Scientist: The surface in question is a patch of strands and loops on Integron, from Stenotrophomonas ginsengisoli, including the end of the chain shown.

The target is: MTCALTLLAACSSPAAAAPEAQPVWVGEQPDLDACGGLGQISGNGPQAVHAGPGNQHAVIARLQPGTPAWLCDSAGDGQWIGIVHADDPDQDCGVSVAVPTHQPYRGPCRSGWVRATAVQLLAG

The starting nanobody, numbered sequentially like the target, is: QVQLVESGGGLVQAGGSLRLSCTASGRTDNIQAMAWFRQAPGKEREFLATVDWSTGNTYYMDSVKGRFTISRDKGKNTVYLQMDSLKPEDTAVYYCTALELLGRFRSYWGQGTQVTVSS

Predicted starting complex, target first:
Amino acid sequence: MTCALTLLAACSSPAAAAPEAQPVWVGEQPDLDACGGLGQISGNGPQAVHAGPGNQHAVIARLQPGTPAWLCDSAGDGQWIGIVHADDPDQDCGVSVAVPTHQPYRGPCRSGWVRATAVQLLAG
Amino acid sequence: QVQLVESGGGLVQAGGSLRLSCTASGRTDNIQAMAWFRQAPGKEREFLATVDWSTGNTYYMDSVKGRFTISRDKGKNTVYLQMDSLKPEDTAVYYCTALELLGRFRSYWGQGTQVTVSS
């Protein structure tokens, strides 16, 4: 009977582990900006920012349409865009200068992943 | 690498029209968008309009909406800026840009073309 109670507890499906966060990578070459694109959040309402490139990754922020974002990384054949963004438009995120190695973003701003359809490309 | 060559700038009277062209060459298969910026003397570069390369969807700043039209011809790798109802304050160097995604985002800029609108 104790095993049956343990089996009843074991019969509850264990919660699937959340997928690992995937950092946004920046940097490329010594004479190029760490993030090569500029965009803004688009759509009819707030857009989810995920901890990794995919719906299975936790939502870590929601951004209003019109929010500027640096476009740094991509995944899923371009369906997911790794962005860097700040609440304060005057905040220097350290991505408009060269970062000479390919590395995870570790600057003072926030980073994460949005669907490509959630971003209006503005070019550079 | 992507090279961008603008043309079509010049002198035009206020109220007139001008069409800018910009042709991309080189590694063009991964261009995601092309856009127009301008820079007037003593001012910072100003974004004007962009076109999504695959869908043709466009986006405009309010300052030019209704007067400027961005369009593209994928077969010629060319973006256009049709500028109508020109005003003296439209006087600037106009820059074509391209946004490439090949693993990572990269931006390319043309040399610029001067547009001068006389009163």

Colleague: The binder's CDR2 and framework meet target Leu122, while its CDR3 reaches from Leu71 and Cys72 to Ala123 and Gly124. All structures and rankings here are computed, with no affinity measured. Each candidate is compared with the parent sequence, the best design so far.

Scientist: What happens with aspartate in place of Thr97, a CDR3 residue that only grazes target Ala123?

Colleague: The candidate ranks far higher and becomes the parent sequence. Asp97 packs against Ala123 and Gly124 and hydrogen-bonds to the Gly124 backbone. Binder Leu99 also gains contact with Gly124. A firmer hold on the target's tail probably outweighs the contacts lost by binder Ala33 and Arg104.

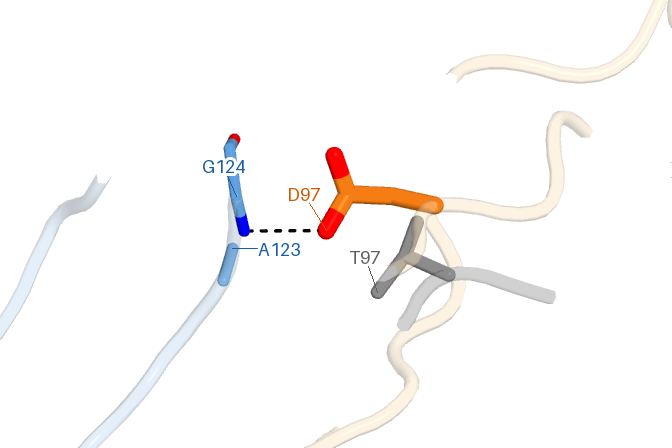
Aspartate in place of Thr97 beside Ala123 and Gly124, with the old side chain gray, the new one orange and target residues blue. Dashes in these pictures mark polar contacts in a single prediction; a bond that most other predictions lack is treated as absent in the text.

Scientist: And glutamine in place of Leu99, which lies against target Leu121, Ala123 and Gly124?

Colleague: That ranks far lower, with no reliable binding pose predicted. These neighbors are largely nonpolar, so an amide may lose its water without finding hydrogen-bond partners.

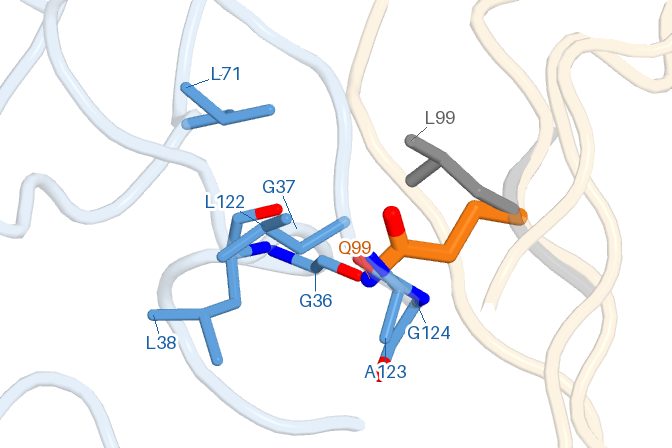
Glutamine in place of Leu99, overlaid on the parent's pose, near target Leu71, Ala123 and Gly124.

Scientist: Binder Phe105 touches target Gly36, Leu71, Cys72, Asp73 and Ile81. What about alanine there?

Colleague: The ranking is about the same, so phenylalanine stays. Ala105 still touches Gly36, Leu71 and Cys72, and its backbone hydrogen-bonds to those of Gly36 and Cys72. Binder Leu101 picks up Ile81, and Gly103 bonds to the target's Ser74 backbone. The loop seems to compensate for the missing ring.

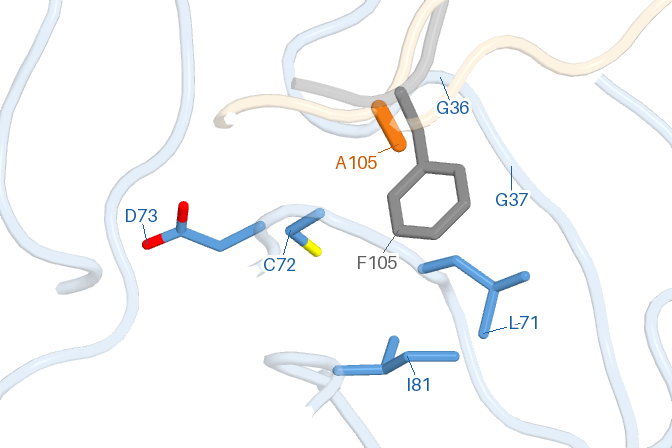
Alanine in place of Phe105, with target Gly36, Leu71, Cys72 and Ile81.

Scientist: How does isoleucine fare in place of Asp97, which holds target Ala123 and Gly124?

Colleague: It ranks far lower. Ile97 only brushes Gly124, and binder Leu99 loses that contact. Isoleucine's side chain cannot hydrogen-bond, and its branching, like threonine's, may fit poorly here.

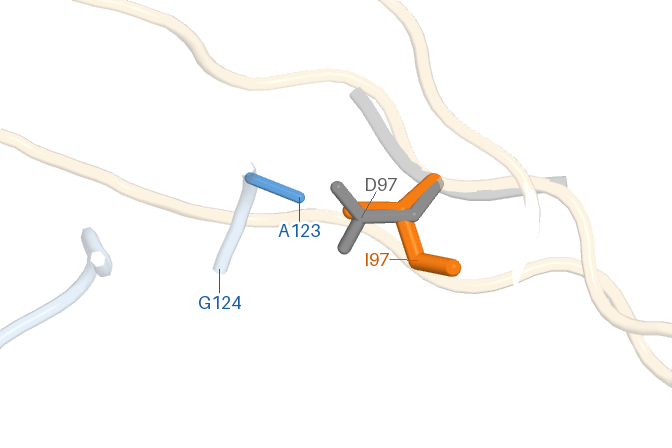
Isoleucine in place of Asp97, beside target Ala123 and Gly124.

Scientist: Take glycine in place of Ala33, a CDR1 residue grazing target Leu121, with valine in place of Ser107, which rests on target Gly124.

Colleague: Together they rank far lower, and the model finds no dependable pose. Glycine could loosen CDR1, or valine could crowd the target's tail, but the effects cannot be separated.

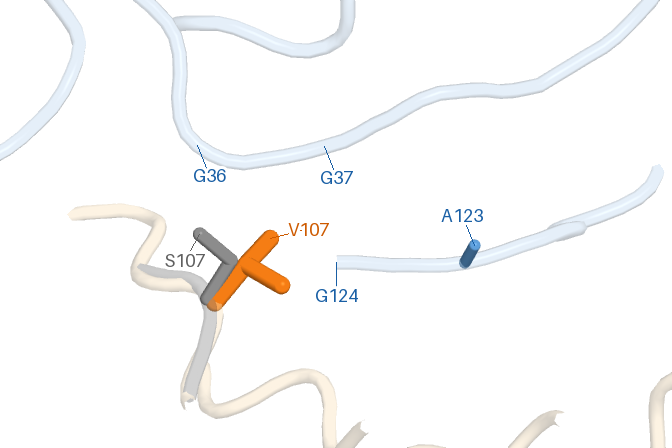
Valine in place of Ser107, overlaid on the parent's pose, near target Gly36 and Gly124.

Scientist: In CDR3, Arg104 forms a salt bridge with target Asp73 and a hydrogen bond with His102. What does tyrosine do in its place?

Colleague: This candidate ranks higher and is the new parent sequence. Tyr104 lies against the target's Glu28 and Gln29, hydrogen-bonding to Gln29, while binder Ala35 loses its packing on Ala123. A broad ring with a polar tip may suit that loop better than a flexible charged chain suits its former partners.

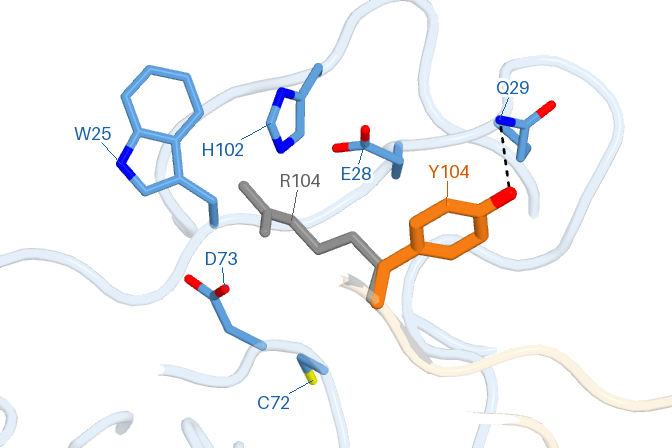
Tyrosine in place of Arg104, with target Glu28, Gln29, Asp73 and His102.

Scientist: Suppose we have threonine in place of Asp52, which skims target Leu121 from CDR2, and phenylalanine in place of Asp97, bonded to target Gly124?

Colleague: The pair ranks far lower. Thr52 just reaches Gln120. Phe97 touches Ala123 and Gly124 without the hydrogen bond, binder Leu99 loses both, and Ser107 loses Gly124. The ring may displace its neighbors, though Thr52 could share the blame.

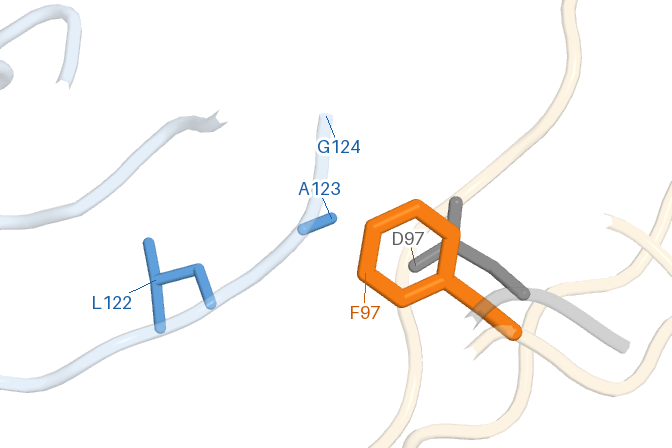
Phenylalanine in place of Asp97, beside target Leu122, Ala123 and Gly124.

Scientist: What about threonine in place of Asp52 again, with arginine in place of Ala35, a CDR1 residue lightly touching target Leu122 and Ala123?

Colleague: This also ranks far lower, with no trustworthy pose. A long, charged arginine plausibly fits badly against that nonpolar stretch, but neither replacement appears alone.

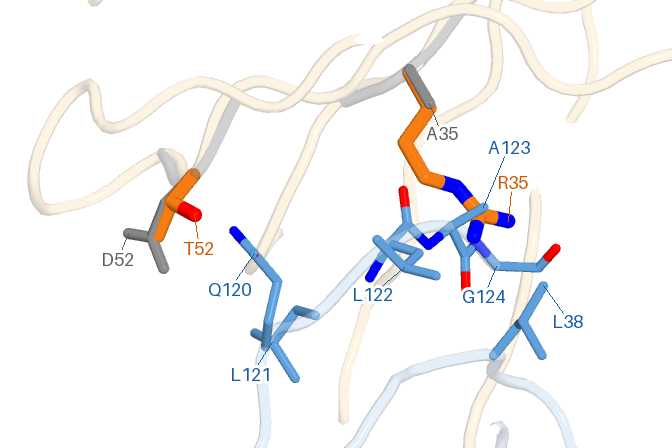
Arginine in place of Ala35 and threonine in place of Asp52, overlaid on the parent's pose, along target Gln120 to Gly124.

Scientist: Binder Arg106 leans on target Leu32. How does leucine compare in its place?

Colleague: It ranks about level, and arginine is kept. Leu106 makes only glancing contacts with Gln29, Leu32, Gly36 and Gly124. The positive charge appears dispensable.

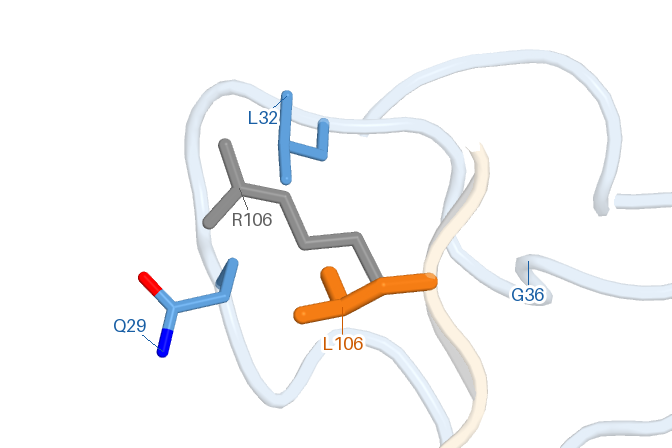
Leucine in place of Arg106, near target Gln29, Leu32 and Gly36.

Scientist: Consider arginine in place of Tyr104, now on target Glu28 and Gln29, plus tryptophan in place of Phe105, on target Gly36, Leu71, Cys72 and Ile81.

Colleague: The rank hardly moves, so the parent sequence stands. Arg104 touches Glu28 and His102. Trp105 keeps phenylalanine's partners, adds Asp73 and Leu121, and hydrogen-bonds to the Asp73 backbone. Since arginine earlier ranks below tyrosine, a gain from tryptophan may be offsetting that loss.

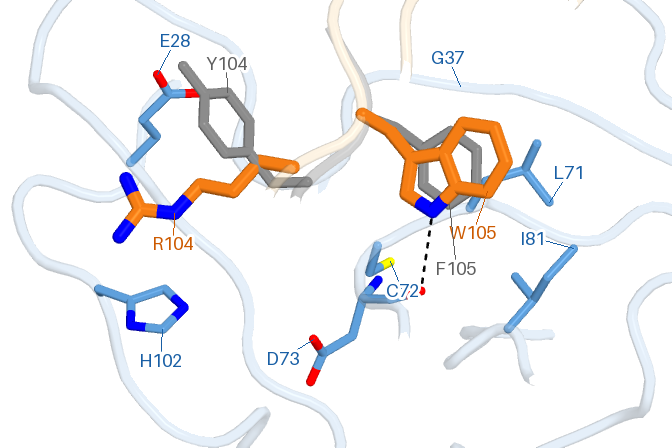
Arginine in place of Tyr104 and tryptophan in place of Phe105, with target Glu28, Leu71, Asp73 and His102.

Scientist: And leucine in place of Phe105, on that same patch around target Leu71?

Colleague: Leucine ranks far lower and yields no convincing pose. Size alone cannot explain this, since alanine is tolerated. Perhaps leucine offers neither a flat ring nor room for the backbone to approach, but the contacts do not settle it.

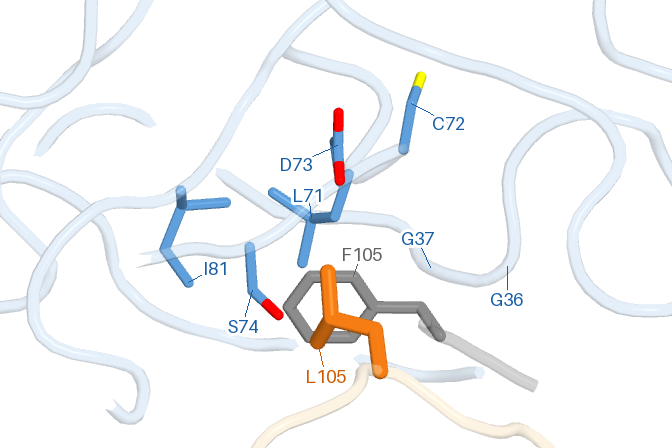
Leucine in place of Phe105, with target Gly36, Leu71, Cys72 and Ile81.

Scientist: What of asparagine in place of Asp52, at the edge of target Leu121, with tryptophan in place of Phe105, over target Leu71 and Ile81?

Colleague: The combination ranks higher, and both replacements enter the parent sequence. Asn52 still only skims Leu121. Trp105 again extends to Asp73 and Leu121 and bonds to the Asp73 backbone, as its larger ring and NH group allow. That is a plausible source of the gain, but removing the charge at binder position 52 may also matter.

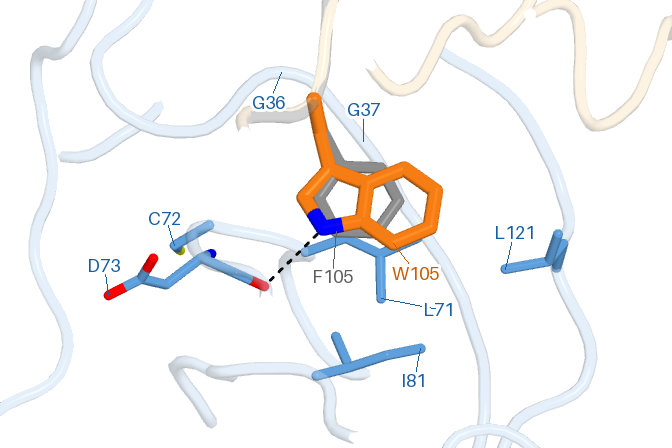
Tryptophan in place of Phe105, with target Leu71, Asp73, Ile81 and Leu121.

Scientist: In CDR3, Ala98 scarcely reaches target Gly124. What does leucine do in its place?

Colleague: The ranking is essentially unchanged, and alanine remains. Leu98 has no consistent target contact, so it probably points away from the interface.

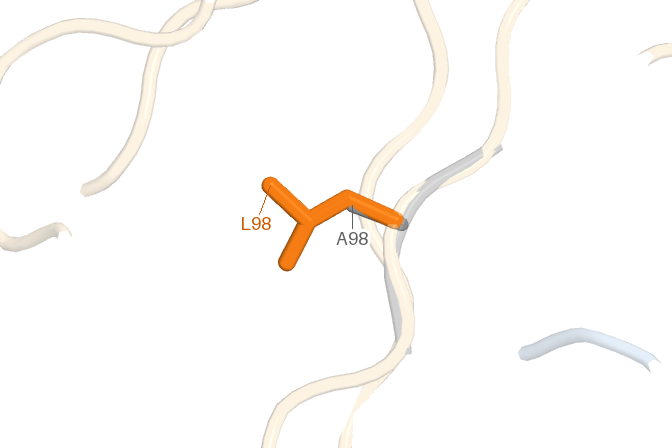
Leucine in place of Ala98, with no target residue close enough to draw.

Scientist: How about tyrosine in place of Asp97, with its hold on target Ala123 and the Gly124 backbone?

Colleague: That candidate ranks far lower. Tyr97 touches Ala123 and still hydrogen-bonds to Gly124, and binder Ser107 gains bonds to target Gly36. But binder Leu99 loses Ala123 and Gly124, and Thr50 loses its bond to the target's Leu122 backbone. The hydrogen bond at 97 seems insufficient when a bulky ring disturbs the surrounding fit.

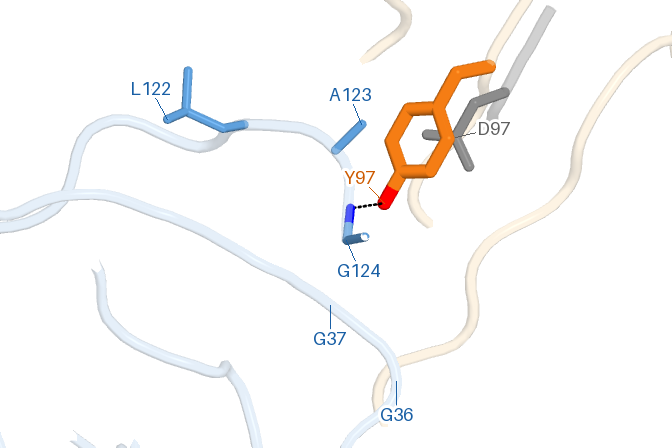
Tyrosine in place of Asp97, near target Gly36, Leu122, Ala123 and Gly124.

Scientist: Tyr59 in CDR2 covers target Gln40, Gln120 and Leu122. What if phenylalanine takes its place?

Colleague: The two rank about equally, so tyrosine stays. Phe59 keeps Gln40 and Leu122 but loses Gln120, suggesting that the hydroxyl adds little.

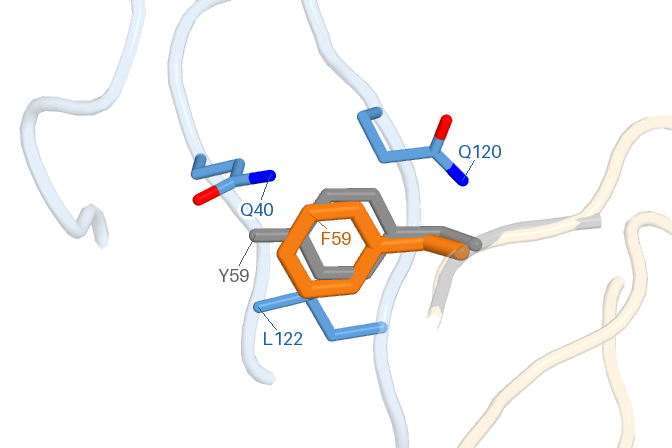
Phenylalanine in place of Tyr59, with target Gln40, Gln120 and Leu122.

Scientist: And tryptophan in place of Thr50, a CDR2 residue that packs against target Leu122 and hydrogen-bonds to its backbone?

Colleague: It ranks far lower, with no well-defined pose. The small hydroxyl is gone, and the indole is probably too large for this close approach.

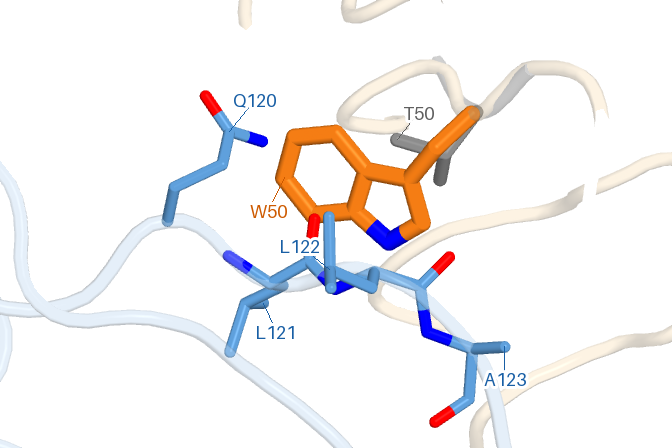
Tryptophan in place of Thr50, overlaid on the parent's pose, along target Gln120 to Ala123.

Scientist: What comes of threonine in place of Asp97, bonded to target Gly124, with histidine in place of Leu99, against target Leu121, Ala123 and Gly124?

Colleague: They rank far lower, and the pose is unresolved. Threonine undoes the earlier gain, while histidine, like glutamine, brings polarity to a nonpolar spot. Both may contribute.

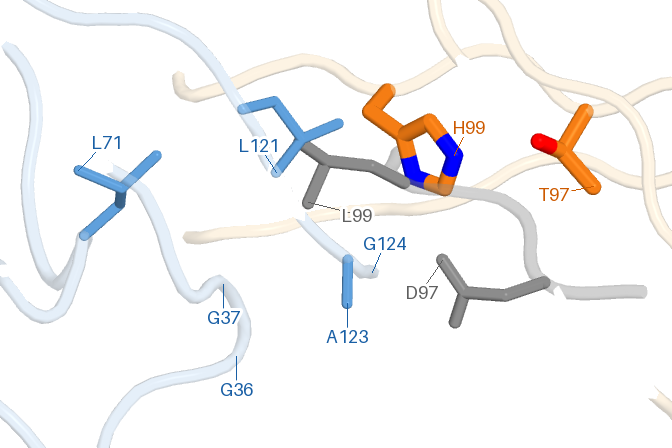
Threonine in place of Asp97 and histidine in place of Leu99, overlaid on the parent's pose, near target Leu121, Ala123 and Gly124.

Scientist: Which design leads overall?

Colleague: The one carrying Asn52, Asp97, Tyr104 and Trp105, which ranks far higher than the start and has a confidently predicted interface.

Its sequence is: QVQLVESGGGLVQAGGSLRLSCTASGRTDNIQAMAWFRQAPGKEREFLATVNWSTGNTYYMDSVKGRFTISRDKGKNTVYLQMDSLKPEDTAVYYCDALELLGYWRSYWGQGTQVTVSS

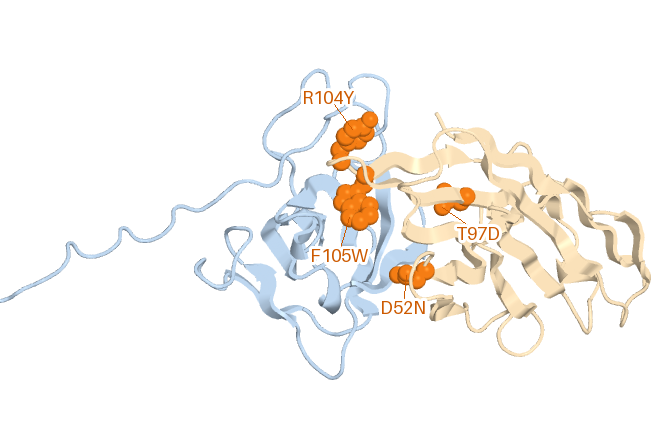
The final complex, with the target pale blue, the binder pale orange and side chains that differ from the start as orange spheres.

Scientist: So what does this target want from a binder?

Colleague: The predictions favor a close fit around its tail, Leu121 to Gly124. That means a compact hydrogen-bonding aspartate at binder position 97, nonpolar leucine at 99, small threonine at 50 against the Leu122 backbone, and an aromatic ring at 59, with or without its hydroxyl.

They also favor tyrosine at binder position 104, against target Glu28 and Gln29. Tryptophan at 105 spans the patch around target Leu71 and bonds to the Asp73 backbone, though its gain appears only alongside Asn52. Binder positions 98 and 106 accept leucine without benefit.

The replacements to avoid, on these predictions, are branched or aromatic residues at 97, polar ones at 99, bulk at 50 and leucine at 105. Gly33, Arg35, Thr52 and Val107 in the binder are suspect, but each appears only as part of a pair.